Interviewer: The starting design is an antibody Fv against a DUF721 domain-containing protein from Terriglobus.

The target is MQTMRDLLRSVLGDSLSALPPVERLAAAWPVAAGSSIAVHSLVARLEGTVVTVHVADRAWLQQLRSMTPQLRGELSRIARVPLTDILFEYSHD

The Fv is VH: EVQLQQSGAELVRAGSSVKMSCKASGYTFTNGQMNWVKQRPGQGLEWIGYILTLSGYTKYNEKFKGKTTLTVDKSSSTAYMQLRSLTSEDSAVYFCARIDTDDDNDFKVYWGQGTTLTVSS VL: DIQMTQTTSSLSASLGDRVTISCRASQDISNYLNWYQQKPDGTVKLLIYYASNLGSGVPSRFSGSGSGTDYSLTISNLEQEDIATYFCQQTFNYPFTFGGGTKLEIK

Predicted complex (target, then binder):
């Protein structure tokens, strides 16, 4: 499972290389965060090296913020975009 | 192209405050990350913090939290850094540096020319 | 805080030489490492980001390498305009920190 995830991350990164950075991050987000989180969230914007993710489920905000180091690393690796932070913002659908 | 023009040199008394500016031109000001960096002779470079010019979100190096306030004025495309309770330790050249990753797969950093601050006792 | 060490503070070389400038982090920074050039007039420019990616408009004689805690900037075929001080910076964790700099002079 983890070996297959590593392979998928590499293949996805190669496929995305032609997209603008914010679009690469948006496509990579479901892989980095997992499907249960991704259904209720989206990459909203990129400002330098800081990406903002809108979250539709308020119950996830505190936990996502605590997971920022892991999520930042995975998202940056998959999207091939240098990231120093992820900001999570609650947003109604 | 993108240019960052910083305000002129400052000579101020210890205990006072100073506010210096960094004016951007050549692109939309509101979609960037504006960093500030301190350079003292013999002390190297220190990262002070950044402000996200669209959202207004700020992040500070804890060493400068309380000393420094970062702001933006979108109407004039200008970022500001205020330093308070000045001491001789604040004498330095201060740079603004914009980071941009919205360009075609390029990571870009644009630096201002620096503002020299001298604090007299 | 992550400490960044450039043990060589000053370096002298001839035109056409190949020089290597080292930078060491106090912990693994996972290639979150930039290199900057500061000219004698004080102007600063990005050379390398994410350890090995060449900055926009930077000549190909500049290259970055390394991983983990040990990183290097290499300048091949040294030219007169390369007279500058070179700084590394980590952006892995807050606060972002710089090396002490390496001043390059041409004989």
């Amino acid at each position: 499972m983890q070996t297959m995830r590593d392979l998928l991350r590499s293949v996805l990164g190669d496929s995305l290389s032609a997209l603008p950075p914010v679009e690469r991050l948006a496509a990579a987000w479901p892989v980095a965060a997992g499907s249960s989180i991704a259904v209720h969230s989206l990459v909203a914007r990129l400002e330098g090296t800081v990406v903002t993710v809108h979250v539709a489920d308020r119950a996830w905000l505190q936990q996502l913020r605590s997971m920022t180091p892991q999520l930042r690393g995975e998202l940056s690796r998959i999207a091939r975009v240098p990231l120093t932070d992820i900001l999570f913002e609650y947003s109604h659908d | 192209e993108v240019q960052l023009q910083q305000s002129g040199a400052e000579l101020v008394r210890a205990g006072s405050s100073v506010k210096m500016s960094c004016k951007a031109s050549g692109y939309t000001f509101t979609n960037g990350q504006m960093n500030w960096v301190k350079q003292r002779p013999g002390q190297g470079l220190e990262w002070i913090g950044y402000i996200l010019t669209l959202s207004g979100y700020t992040k500070y190096n804890e060493k400068f939290k309380g000393k420094t306030t970062l702001t933006v004025d979108k109407s004039s495309s200008t970022a500001y850094m205020q330093l308070r309770s000045l001491t001789s330790e604040d004498s330095a050249v201060y740079f603004c540096a914009r980071i941009d990753t919205d360009d075609d797969n390029d990571f870009k950093v644009y630096w201002g020319q620096g503002t020299t601050l001298t604090v007299s006792s | 805080d992550i400490q960044m060490t450039q043990t060589t503070s000053s370096l002298s070389a001839s035109l056409g030489d190949r020089v290597t400038i080292s930078c060491r982090a106090s912990q693994d920074i996972s290639n979150y490492l930039n290199w900057y050039q500061q000219k004698p007039d004080g102007t600063v420019k990005l050379l390398i980001y994410y350890a090995s990616n060449l900055g926009s408009g930077v000549p190909s004689r500049f290259s970055g390498s390394g991983s983990g805690t040990d990183y290097s900037l290499t300048i091949s075929n040294l030219e007169q305009e390369d007279i500058a001080t070179y700084f590394c910076q980590q952006t892995f964790n807050y606060p972002f920190t710089f090396g002490g700099g390496t001043k390059l002079e041409i004989k």

With each chain numbered sequentially, how does it sit?

Designer: Structures and binding effects here all come from computer prediction, not measurement. The heavy chain covers the target's E47–V50 turn: heavy Q33 hydrogen-bonds to T49, heavy L54 and S55 bond to E47, and heavy Y50 and L52 lie against V50. The light chain reaches target R72, S76, T84 and D85.

Interviewer: The first round is heavy Y50→G + light Y49→F.

Designer: The modelled interface deteriorates sharply, with no reliable pose. Heavy Y50 rests on target V50, while light Y49 only grazes P82. Deleting the heavy-chain ring is the likelier cause, though the mutations are not separated.

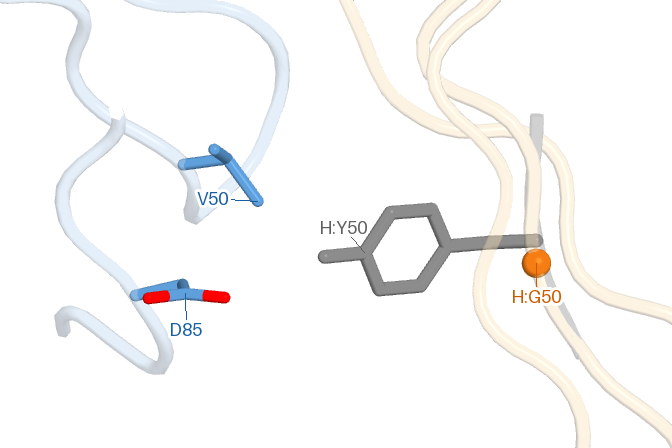
Heavy Y50→G overlaid on the parent pose near target V50 and D85, with the old side chain gray, the new orange and the target blue. Only one of the repeated predictions is pictured each time, with dashes for its possible hydrogen bonds; the text follows the consensus of the predictions, so the two can differ.

Interviewer: Heavy G32→A + heavy T101→V?

Designer: A predicted gain, and this becomes the parent sequence. Valine gives up threonine's hydrogen bond to the target G48 backbone but lies against both L46 and G48. Alanine adds a faint touch on G48, and light Y32 loses its bond to S76. Extra nonpolar contact may outweigh the lost bonds, but the credit belongs to the pair.

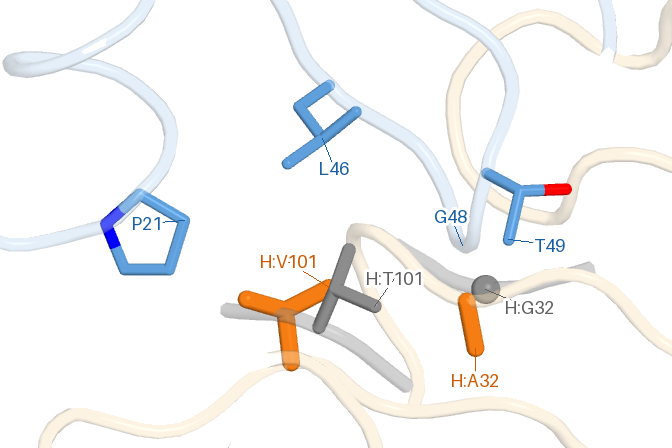
Heavy G32→A + heavy T101→V beside target P21, L46, G48 and T49.

Interviewer: What about heavy L52→G?

Designer: It is predicted to bind worse. Leucine covers target E47 and V50, whereas glycine hardly reaches E47, presumably leaving a gap. A new contact from heavy N105 to R24 does not compensate.

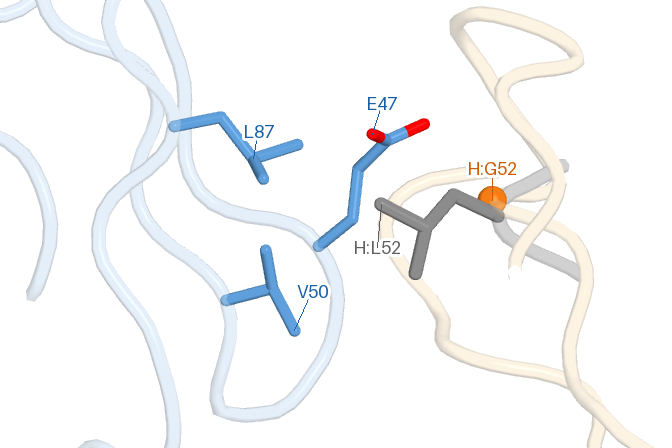
Heavy L52→G with target E47, V50 and L87.

Interviewer: Heavy Y50→L + light Y94→F?

Designer: A large predicted loss, without a trustworthy pose. Leucine replaces the ring on target V50, and phenylalanine lacks the hydroxyl with which light Y94 can bond to D85. Either could be responsible.

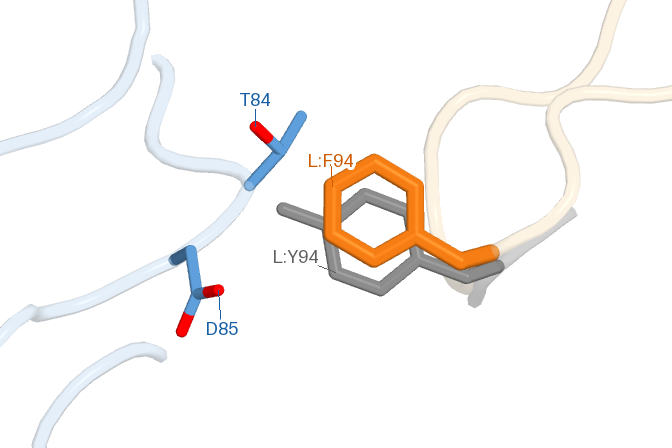
Light Y94→F overlaid on the parent pose near target T84 and D85.

Interviewer: And heavy Q33→F?

Designer: It is predicted to diminish binding severely, and the pose becomes uncertain. Glutamine hydrogen-bonds to both the backbone and side chain of target T49. Phenylalanine can do neither, and may also crowd the turn.

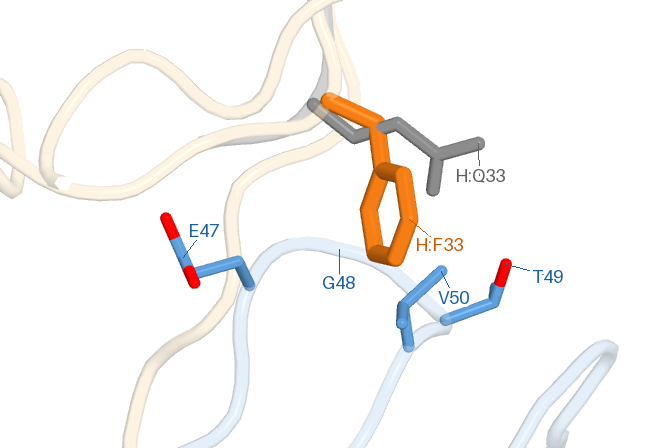
Heavy Q33→F overlaid on the parent pose at target E47 through V50.

Interviewer: Next is heavy N105→G + light F92→Y.

Designer: The modelled interface improves, so both join the parent sequence. Heavy N105 has no consistent contact, while glycine brushes target P21, R24, R80 and P82, and heavy D104 gains a backbone hydrogen bond to R24. Glycine may let the loop settle closer. Light Y92 keeps the backbone bond to R72, and its own contribution is unknown.

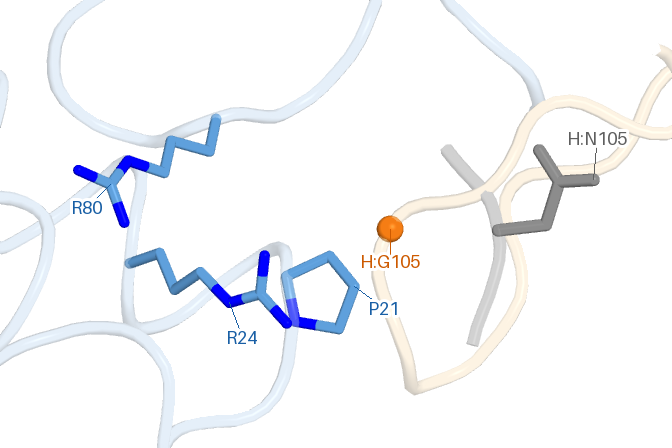
Heavy N105→G near target P21, R24 and R80, with the old binder overlaid on the new pose.

Interviewer: How does heavy N31→G fare?

Designer: A predicted loss. The backbone-to-backbone bond with target G48 survives, but asparagine's contact with E47 goes, suggesting that the side chain matters too.

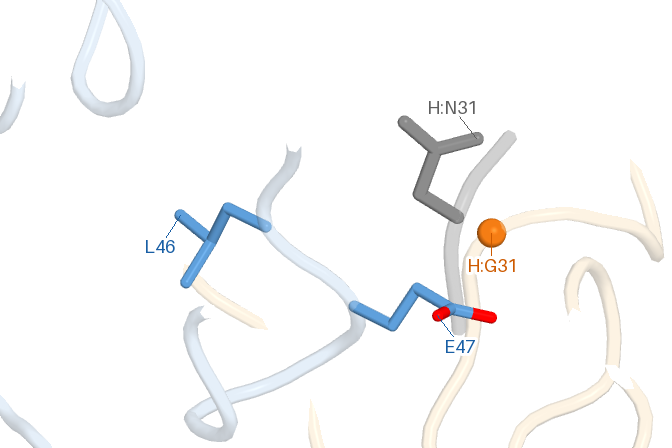
Heavy N31→G beside target L46 and E47.

Interviewer: Heavy Q33→Y + heavy L52→N?

Designer: That is predicted to bind far worse, with no dependable pose. A ring again displaces the amide bonded to target T49, and a polar group replaces the leucine on E47 and V50. Both positions have already proved sensitive alone.

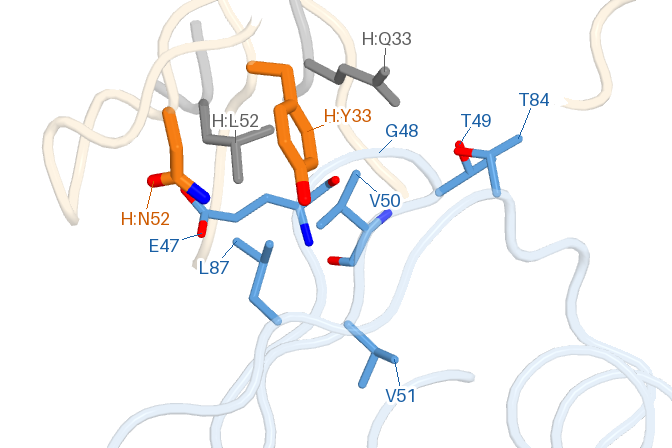
Heavy Q33→Y + heavy L52→N overlaid on the parent pose around target E47 through V51.

Interviewer: Now heavy N31→G + heavy Y57→K.

Designer: The modelled interface deteriorates. Lysine trades tyrosine's contact with target L87 for a salt bridge to E89, while glycine again loses E47. Since heavy N31→G is unfavorable alone, we learn only that lysine does not rescue it.

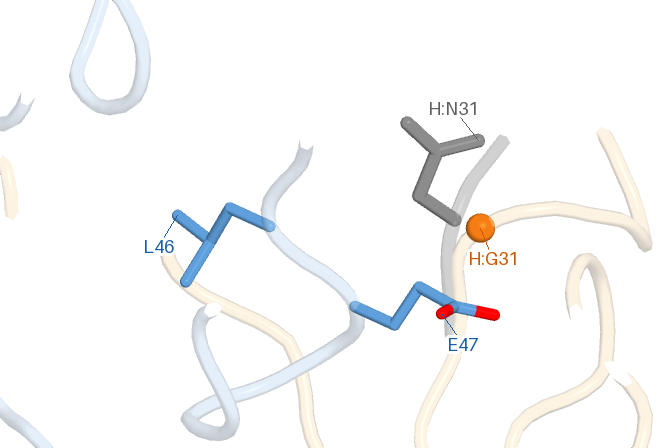
Heavy N31→G next to target L46 and E47.

Interviewer: Light T91→I?

Designer: It is predicted to diminish binding. Threonine only skims target R72 and T84; isoleucine presses against T84, and light F96 now does too. Those added contacts do not explain the loss.

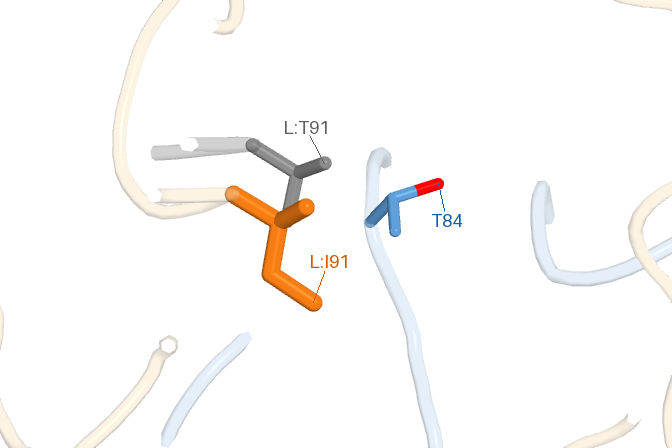
Light T91→I with target T84.

Interviewer: What of heavy Y57→K + light T91→I?

Designer: A predicted loss against the parent sequence. The salt bridge to target E89 and the closer contact with T84 both recur, and L87 loses its tyrosine partner. Lysine is again paired with an unfavorable mutation, so its own effect stays unclear.

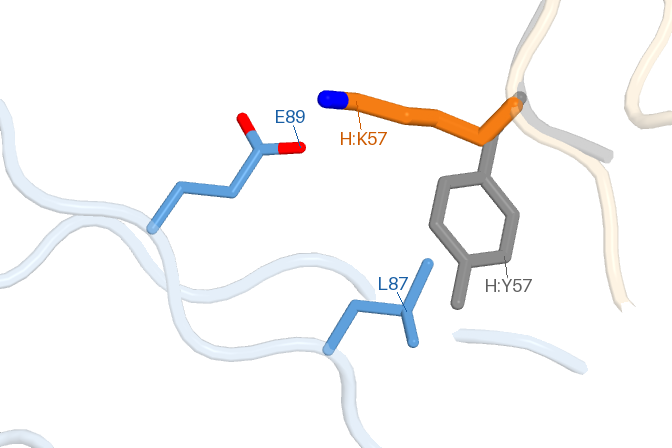
Heavy Y57→K between target L87 and E89.

Interviewer: Heavy A32→G + light T91→H?

Designer: The modelled interface deteriorates greatly. Glycine keeps alanine's faint contacts with target E47 and G48. Histidine meets T84 and makes a backbone bond to R72, and heavy Y50 and K59 gain polar links to D85, but light Y32 no longer lies against R72. Extra bulk at light 91 may disturb that neighborhood, though the heavy-chain reversal could also contribute.

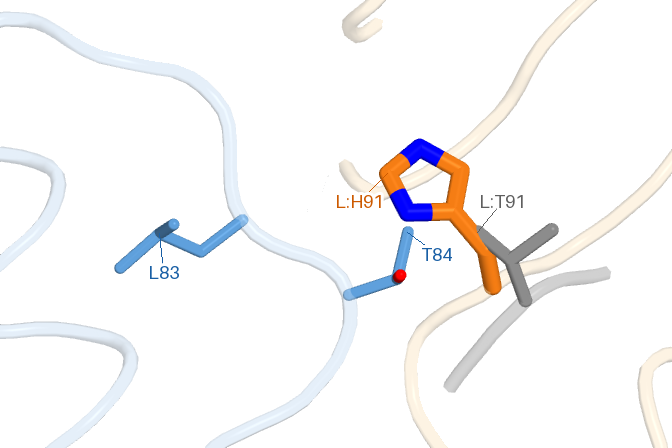
Light T91→H beside target L83 and T84.

Interviewer: And heavy F107→L?

Designer: It is predicted to boost binding and enters the parent sequence. Phenylalanine touches target T49 and P82, while leucine keeps only P82. The smaller hydrophobic side chain may fit more comfortably; the contacts alone do not show why.

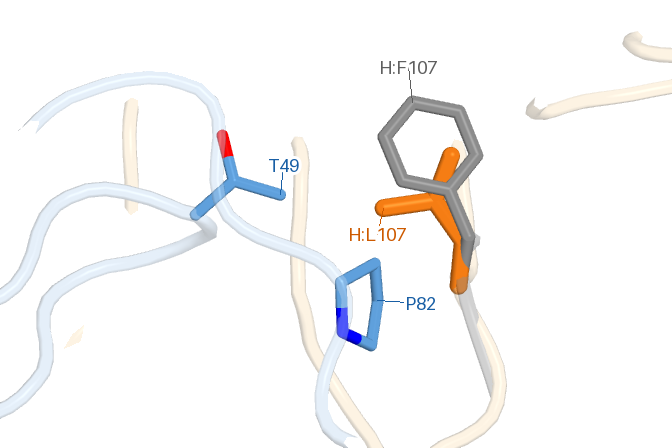
Heavy F107→L with target T49 and P82.

Interviewer: Heavy G105→D + light Y32→Q?

Designer: A large predicted loss. Aspartate forms a salt bridge with target R24 in place of glycine's light touches. Glutamine keeps the hydrogen bond to R72 but lacks the ring that lies along it, and heavy N31 loses its backbone bond to G48. A displaced loop or the missing ring could outweigh the new charge pairs, which include heavy K59 with D85.

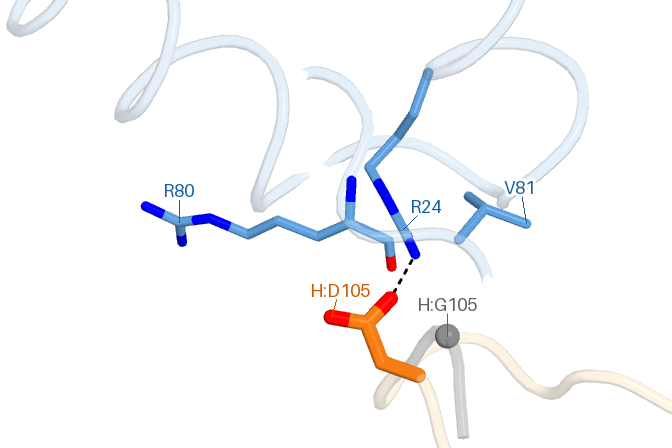
Heavy G105→D near target R24, R80 and V81.

Interviewer: How about heavy D103→S + light F96→L?

Designer: The pair is predicted to bind much worse. Serine preserves the backbone bond to target R24 but removes a negative charge near it. Leucine loses phenylalanine's slight contact with T84. Target D85 gains heavy Y50 and K59 as partners while losing its bond to light Y94, which suggests an unhelpful rearrangement.

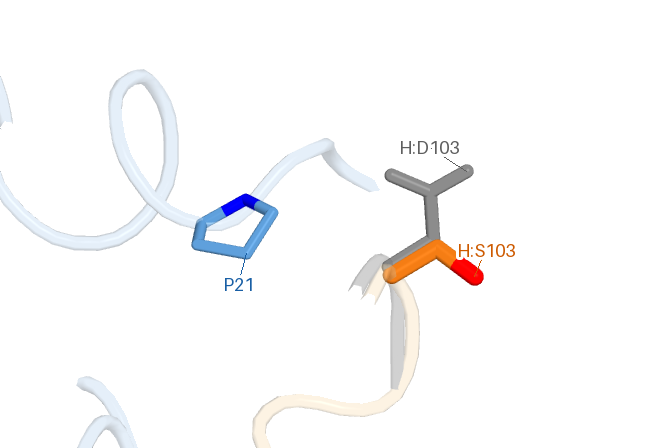
Heavy D103→S near target P21.

Interviewer: Heavy L52→Y?

Designer: The modelled interface deteriorates badly, leaving no convincing pose. Tyrosine is probably too large for leucine's place against target E47 and V50, just as glycine seems too small.

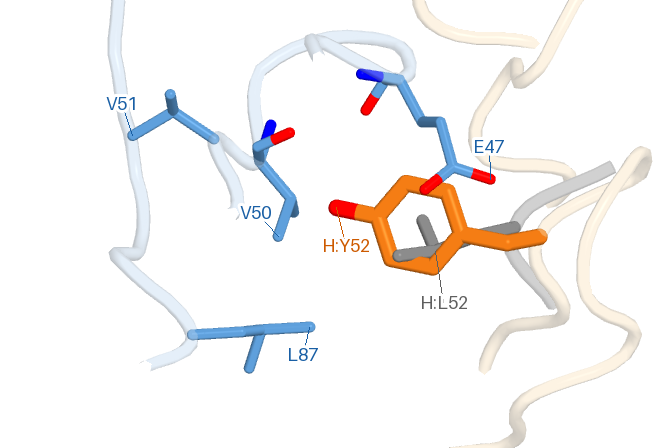
Heavy L52→Y overlaid on the parent pose near target E47, V50, V51 and L87.

Interviewer: Which design comes out best?

Designer: The one carrying heavy G32→A + heavy T101→V + heavy N105→G + heavy F107→L + light F92→Y. It has a confidently modelled interface and is predicted to bind far better than the start.

Its sequence is VH: EVQLQQSGAELVRAGSSVKMSCKASGYTFTNAQMNWVKQRPGQGLEWIGYILTLSGYTKYNEKFKGKTTLTVDKSSSTAYMQLRSLTSEDSAVYFCARIDVDDDGDLKVYWGQGTTLTVSS VL: DIQMTQTTSSLSASLGDRVTISCRASQDISNYLNWYQQKPDGTVKLLIYYASNLGSGVPSRFSGSGSGTDYSLTISNLEQEDIATYFCQQTYNYPFTFGGGTKLEIK

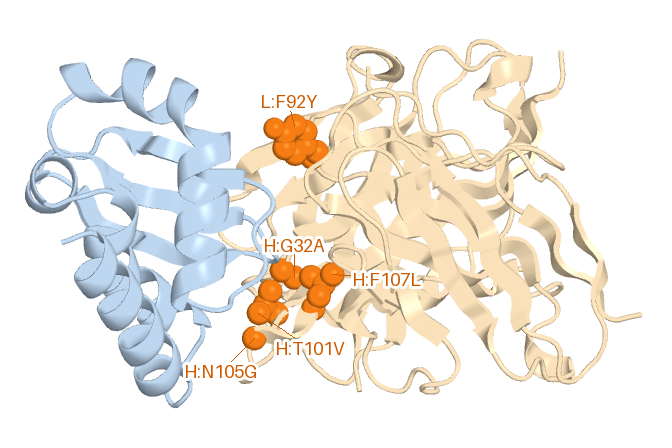
The final complex, with the target pale blue, the binder pale orange and the changed side chains as orange spheres.

Interviewer: So what does this target want from a binder?

Designer: At the target's E47–V50 turn, the predictions favor amides at heavy 31 and 33, leucine at heavy 52 and, less certainly, tyrosine at heavy 50. Heavy L54 and S55 bond to E47, though neither is varied.

Around target P21 and P82, they favor modest hydrophobic side chains, heavy V101 and L107, with glycine at heavy 105 and backbone bonds from heavy D103 and D104 to R24. The best design also keeps tyrosines at light 32 and 92 against R72, and at light 94 against D85, although these are only changed in pairs.

The predictions argue against aromatic rings at heavy 33 or 52, glycine at heavy 31 or 52, and larger side chains at light 91. An added salt bridge or contact is not enough for a predicted gain; close fit appears to matter more.